# Editing a nanobody against a Clostridiaceae HPr protein

The target is an HPr family phosphocarrier protein from a Clostridiaceae bacterium.

Target sequence: MQRCQILLSSIERVKNFVRLVNQYPGQISIVSGPYVVDAKSIMGIFSLNLNEPVTVEMRDDVPAELMERLAPFSICQNNPDQQA

Starting nanobody, numbered sequentially along the chain: QVQLVESGGGSVQAGGSLRLSCAASGYINSNYLFAWFRQAPGKGDERVAVIQWGGSLTNYADSVKGRFTISQDNAKNTVYLQMNSLKPEDTALYYCASIFFEDNEIEETNWGQGTQVTVSS

The two are predicted to dock like this:
């Protein structure tokens, strides 16, 4: 399971994000508090509070290159190896 | 292409109410979402509320939940934002957007010009 925090606070970011994730096979989910939606579903995404960062979760069968292509959406800064 | 005109802004005392309207011209169907956004001085845009045209999807920013209600009148091609219990921090330029999507892709986005809401203490 790969995880990344992203911000989808604009319509343009949502548009570009959905186009990107739909290029990849495998299960990709967005987690926002208690809610989990299919990252490939634009209606599912708009059901979330997008004013705050959300977590993208990618199953093991999702190509790892997607993590790199999520960089434009990422709000991640290198958190210097903080252990959970 | 859909054109949007907002109205209903103005000045009000804290605790008051306003209703904003977003009148759409053109053909609207269930593949449209409408959203209210606001821009406060010195802050980025905040999505306030979303509604699916002719459907049941609605969503609110946490900051307005319980005070604002988004609704629609299909006969008038109009989306409303009822704003109750207004606070000075609700002061912003409020504007609506229409989002047309098809085959799970955003195909068109339209923006209104905005209407100013000012809430004095």
């Amino acid at each position: 399971m790969q995880r990344c925090q992203i911000l989808l606070s604009s319509i343009e970011r949502v548009k570009n994000f959905v186009r990107l994730v739909n290029q990849y096979p495998g299960q990709i989910s967005i987690v926002s508090g208690p809610y989990v939606v299919d990252a490939k579903s634009i209606m599912g995404i708009f059901s979330l509070n997008l004013n705050e960062p959300v977590t993208v979760e990618m199953r093991d069968d999702v190509p790892a290159e997607l993590m790199e292509r999520l960089a434009p959406f990422s709000i991640c800064q290198n958190n210097p190896d903080q252990q959970a | 292409q859909v054109q949007l005109v907002e109205s209903g802004g103005g000045s009000v005392q804290a605790g008051g109410s306003l209703r904003l309207s977003c009148a759409a011209s053109g053909y609207i169907n269930s593949n449209y979402l409408f959203a209210w956004f606001r821009q406060a001085p010195g802050k980025g845009d905040e999505r306030v509320a979303v509604i699916q045209w002719g459907g049941s999807l609605t969503n609110y920013a946490d900051s307005v939940k319980g005070r604002f209600t988004i609704s629609q009148d299909n006969a008038k091609n109009t989306v409303y934002l009822q704003m109750n219990s207004l606070k000075p921090e609700d002061t912003a330029l409020y504007y609506c957007a229409s989002i047309f999507f098809e085959d799970n892709e955003i195909e068109e986005t339209n923006w209104g010009q905005g209407t100013q809401v000012t809430v004095s203490s």

All structures and changes in binding described here come from computation, not measurement.

## F101N and I106L

This CDR3 double mutant is predicted to bind far worse than the starting design. Originally, F101 rests against target M43, and I106 against target K15, I42 and F46. The mutant has no reliable pose, so its contacts are unknown. Trading an aromatic ring for a polar amide and reshaping a nearby hydrophobic side chain could both matter.

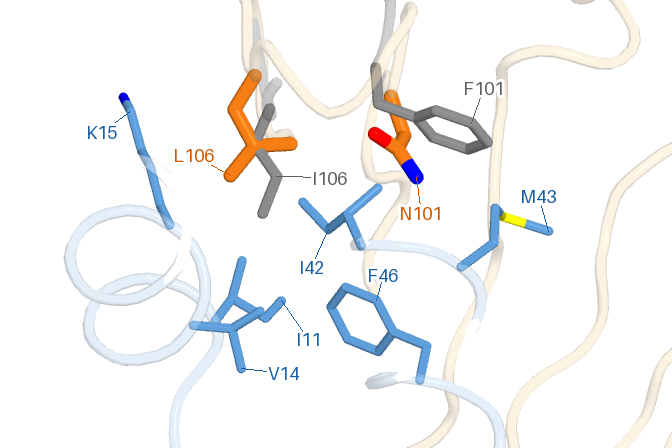
F101N and I106L laid onto the earlier pose near target I42, M43 and F46, with old side chains gray, new ones orange and target residues blue. Only one of the repeated predictions is pictured each time, with dashes for its possible hydrogen bonds; some don't hold up in repeat predictions, and the text doesn't count them.

## N59S

In CDR2, N59S is predicted to boost binding. The asparagine hydrogen-bonds to the backbone of target S47. Serine bonds to the backbone of target F46 instead and sits against S47. Binder R47 also gains contact with target F46, while binder N104 loses its packing against target I42. A shorter polar side chain may let this part of the nanobody settle closer to the helix. This mutant becomes the working design.

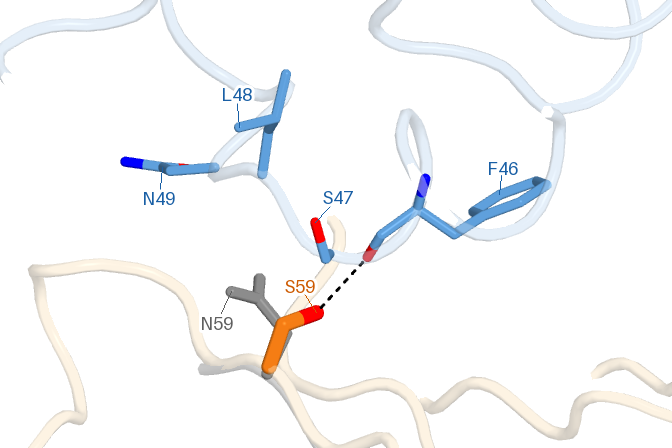
N59S beside target F46, S47, L48 and N49.

## L57I

The CDR2 edit L57I ranks far lower than the working design. Leucine touches both M43 and S47 on the target, whereas isoleucine keeps only S47. Binder F101 picks up target F46, without making up the difference. The two isomers are similarly hydrophobic, which points to shape: branching next to the backbone may keep the side chain from reaching the methionine.

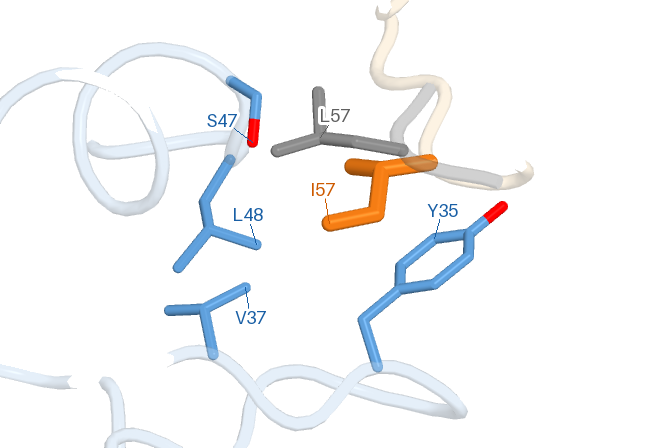
L57I near target Y35, V37, S47 and L48, with the old binder laid onto the new pose.

## L57T

Threonine at the same position is predicted to diminish binding sharply. Leucine's contacts with target M43 and S47 both disappear, and nothing steady replaces them. Threonine is shorter and more polar, so it probably cannot cover the same surface.

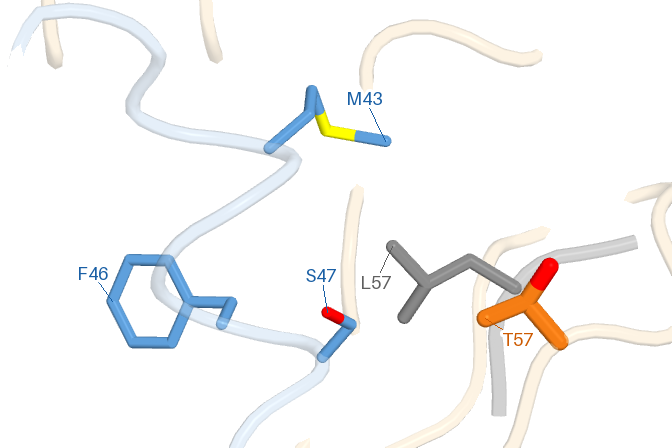
L57T with target M43, F46 and S47.

## L57Y and S59R

Together, these CDR2 edits score far below the working design. Y57 touches target S47 and hydrogen-bonds to its backbone, but gives up M43. R59 lies against target L48 and N49, abandoning serine's bond to the F46 backbone, which binder R47 now bonds to instead. Binder Q52 loses target M43, and binder R47 and I106 stop packing against target F46. The two bulky residues may disturb the fit around M43 and F46, though their effects cannot be separated.

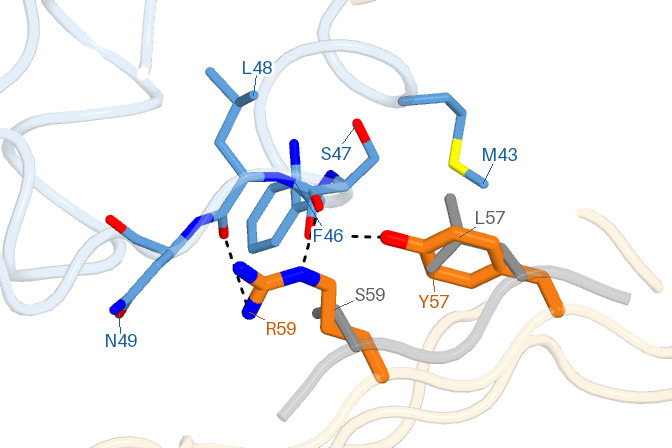
L57Y and S59R beside target M43 and F46 through N49.

## I106L

On its own, the CDR3 edit I106L is predicted to be harmful. In the working design, isoleucine touches target K15 and F46, while leucine retains only K15. Binder F101 gains F46, but binder R47 loses it and binder L57 loses target M43. Isoleucine's shape seems better suited to this spot. The edit may therefore explain part of the earlier, larger drop with F101N.

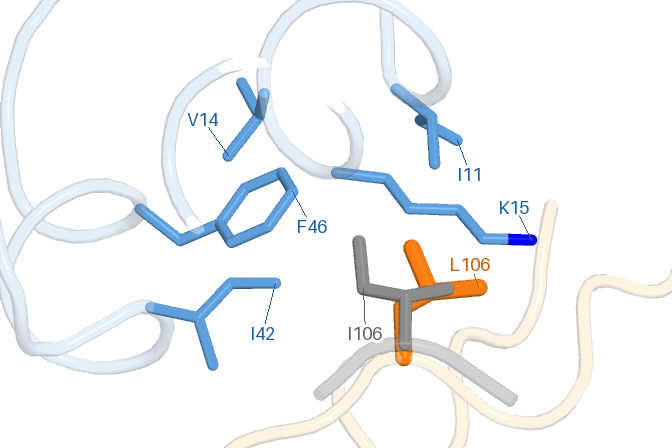
I106L among target I11, V14, K15, I42 and F46.

## L57K

With L57K in CDR2, the nanobody is predicted to bind much worse. Lysine holds no steady contact where leucine meets target M43 and S47. Nearby, binder S59 shifts its hydrogen bond from the backbone of target F46 to that of S47. Lysine has ample length, but a flexible, charged chain is probably a poor substitute for compact hydrophobic packing.

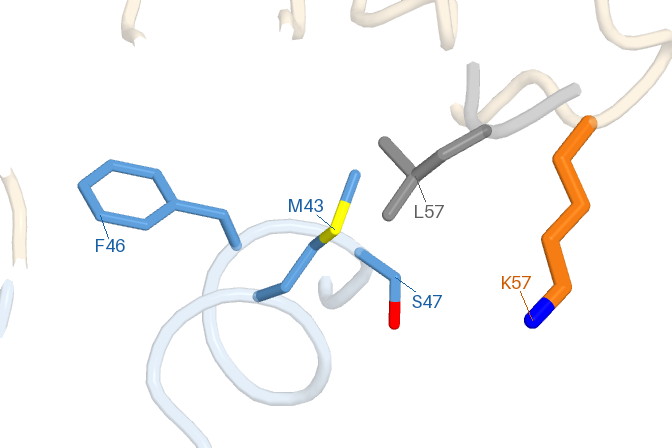
L57K with target M43, F46 and S47.

## L57N

The L57N mutant ranks far lower. Asparagine resembles leucine in outline, yet keeps neither target M43 nor S47. Losses extend into the framework, where binder F37 leaves target I11 and binder R47 leaves target L50. Taken with the isoleucine result, this suggests that position 57 needs both leucine's shape and its nonpolar character.

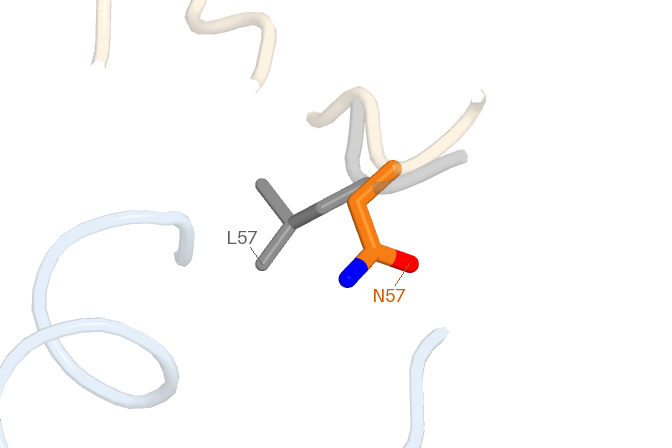
L57N, with the old binder laid onto the new pose and no target residue close enough to draw.

## G55S and S59N

This CDR2 pair is predicted to diminish binding greatly. Position 55 has no steady target contact as either glycine or serine. The restored N59 bonds to the backbone of target S47 rather than F46, and touches L48 and N49. In the framework, binder F37 loses target I11, and binder R47 loses its packing against target F46 and L50. Undoing N59S probably costs something. The loop may also need glycine's backbone freedom, but G55S is not tested alone.

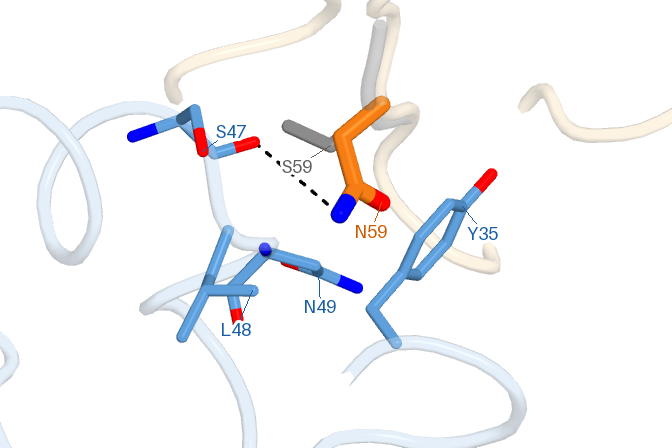
S59N near target Y35, S47, L48 and N49, with the old binder laid onto the new pose.

## N104I

N104I, in CDR3, scores below the working design. Asparagine hydrogen-bonds to the backbone of target K40 and I42. Isoleucine cannot form side-chain hydrogen bonds and leans against target N22 instead. That contact apparently does not repay the loss of a polar partner for the target's backbone.

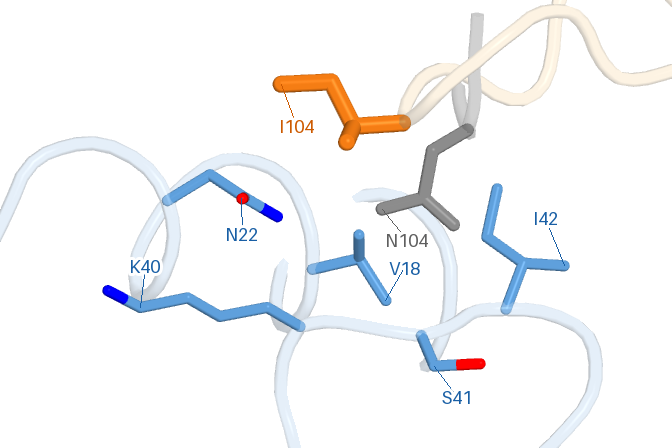
N104I among target V18, N22, K40, S41 and I42.

## E105S

Next door in CDR3, E105S is predicted to be harmless, ranking about level with the working design. Glutamate forms a salt bridge with target R19, whereas serine only grazes target I42. The bridge thus appears to add little, perhaps because water competes well for both charges. The working design keeps E105.

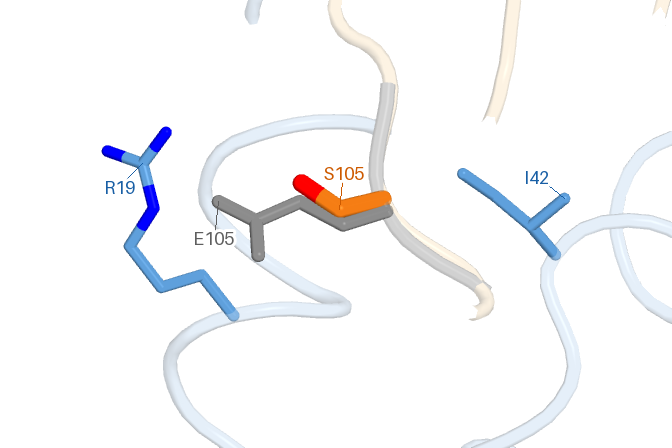
E105S with target R19 and I42.

## A97I

At the base of CDR3, A97I is predicted to be very harmful. Alanine just brushes target I11, and the larger isoleucine makes no steady target contact. Meanwhile, binder F37 loses target I11, binder R47 stops packing against target F46, and binder L57 loses target M43. The contacts at 97 itself do not explain so large a drop. The extra bulk may crowd neighboring residues and shift the docking.

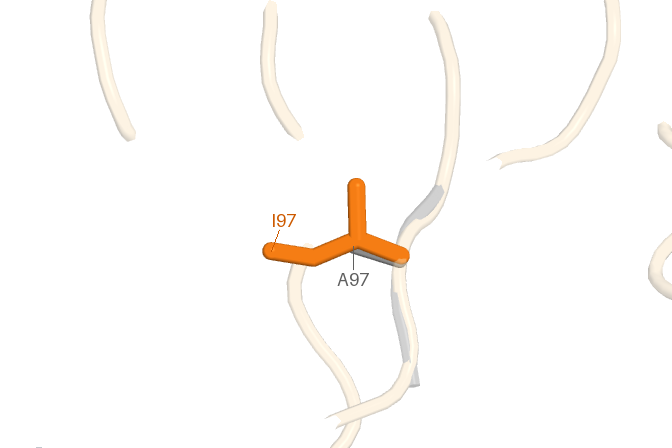
A97I, with the old binder laid onto the new pose and no target residue near enough to show.

## Q52F and L57W

Placing these two aromatics in CDR2 gives a mutant that ranks far lower. In the working design, Q52 and L57 both touch target M43, and L57 also meets S47. No dependable pose emerges for the mutant. Two large rings may overcrowd the methionine, but since other replacements of L57 already fare badly, this says little about Q52F itself.

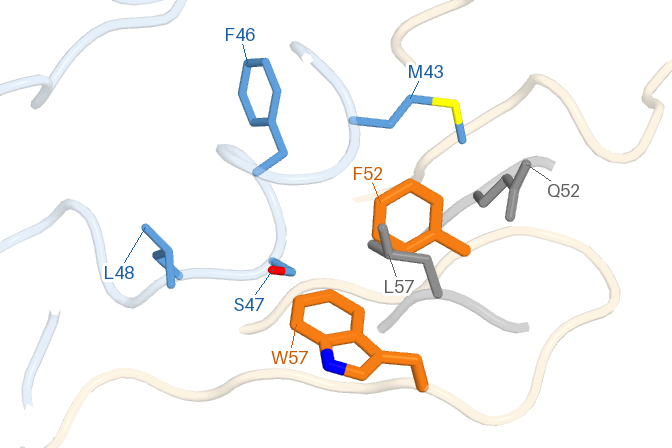
Q52F and L57W near target M43, F46, S47 and L48.

## I99V and E105Y

The mutant carrying these CDR3 edits is predicted to bind better. V99 keeps isoleucine's contact with target I11 but drops F46. Y105 trades the salt bridge for packing along target V18, R19 and N22, a helix face where a broad ring can cover the valine and the arginine's hydrocarbon stem. Binder N104 regains its packing against target I42, and the backbone of binder I106 hydrogen-bonds to target R19.

These gains come despite binder R47 losing its packing against target F46 and binder S59 losing its bond to that residue's backbone. The tyrosine is a plausible contributor, but neither edit is isolated. Both are carried forward in the new working design.

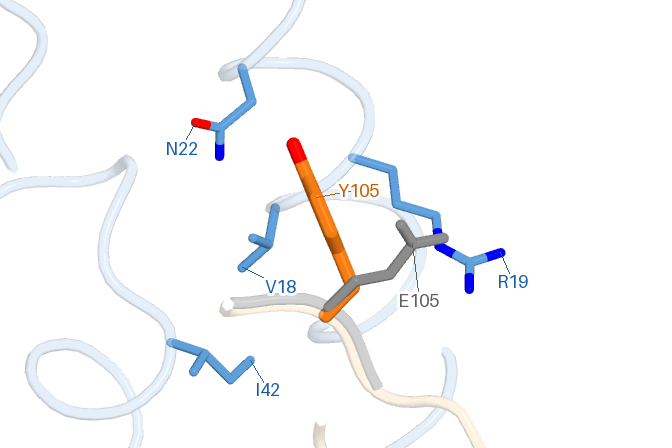
E105Y with target V18, R19, N22 and I42.

## S59L

Back in CDR2, S59L ranks lower than the updated working design. Serine now touches target S47 and bonds to its backbone, and leucine keeps only the packing. Binder Q52 and L57 both lose target M43, and binder D62 loses its hydrogen bond to target N49. Along with the asparagine and arginine mutants, this suggests that the site suits a small hydrogen-bonding residue.

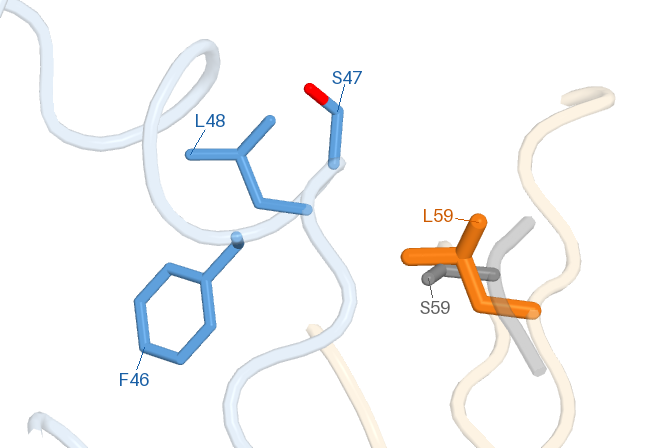
S59L beside target F46, S47 and L48.

## Y105F and I106S

Binding is predicted to be much worse with this CDR3 pair. Beforehand, Y105 covers target V18, R19 and N22, while I106 nestles against target K15, I42 and F46. The mutant cannot be placed with confidence. Phenylalanine keeps the ring, but serine removes most of a hydrophobic side chain at a position sensitive even to leucine. That makes I106S the likelier cause, although a role for the tyrosine hydroxyl remains possible.

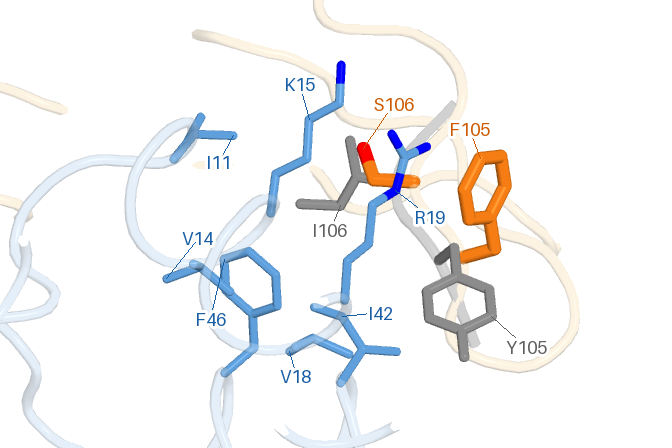
Y105F and I106S laid onto the earlier pose near target K15, V18, R19, I42 and F46.

## F101M

The CDR3 edit F101M leaves predicted binding about unchanged. Phenylalanine touches target M43, and methionine reaches both M43 and I42. A flexible hydrophobic chain seems able to stand in for the ring, though the added contact brings no clear benefit. F101 stays.

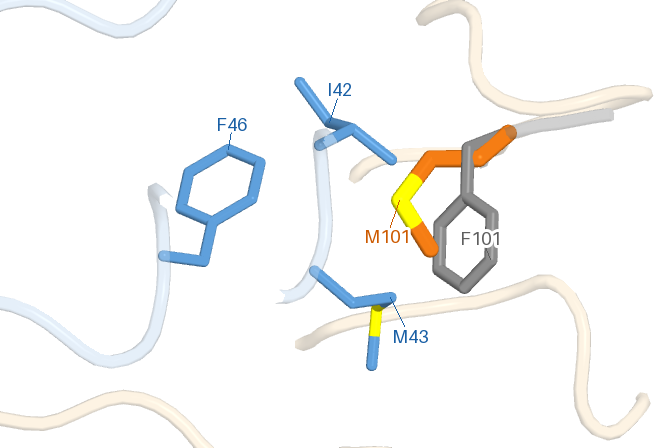
F101M with target I42, M43 and F46.

## The resulting design

The best design overall carries N59S, I99V and E105Y. It ranks far higher than the starting nanobody, with moderate confidence in its predicted interface.

Final sequence: QVQLVESGGGSVQAGGSLRLSCAASGYINSNYLFAWFRQAPGKGDERVAVIQWGGSLTSYADSVKGRFTISQDNAKNTVYLQMNSLKPEDTALYYCASVFFEDNYIEETNWGQGTQVTVSS

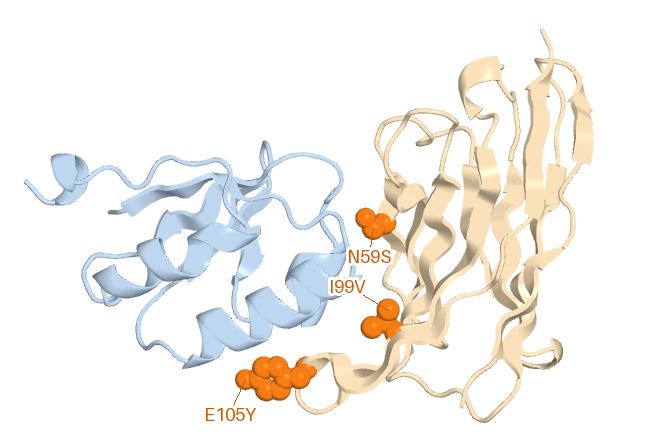
The final complex, with the target pale blue, the binder pale orange and side chains that differ from the start shown as orange spheres.

## What this target wants

The predictions favor close-fitting hydrophobic cover for target I42, M43 and F46. On the binder, that means leucine at 57, isoleucine at 106, and phenylalanine or methionine at 101, with L33 and Q52 also touching the patch. Target I11 is covered by binder F37, V99, T109 and W111, of which only position 99 is varied. Tyrosine at binder 105, paired with valine at 99, is favored over the original residues and extends the packing along target V18, R19 and N22. In the final model, binder E107 supplies the salt bridge to R19.

Around that patch, the predictions favor polar partners for the target's backbone: a small serine at binder 59 for target F46 or S47, and asparagine at binder 104 for target K40 and I42. Binder R47 and D62, both unedited, hold the target loop from L48 to N51.

They disfavor added bulk at binder 59 or 97, a hydrophobic replacement for N104, and every tested substitute for L57 or I106, even swaps between leucine and isoleucine.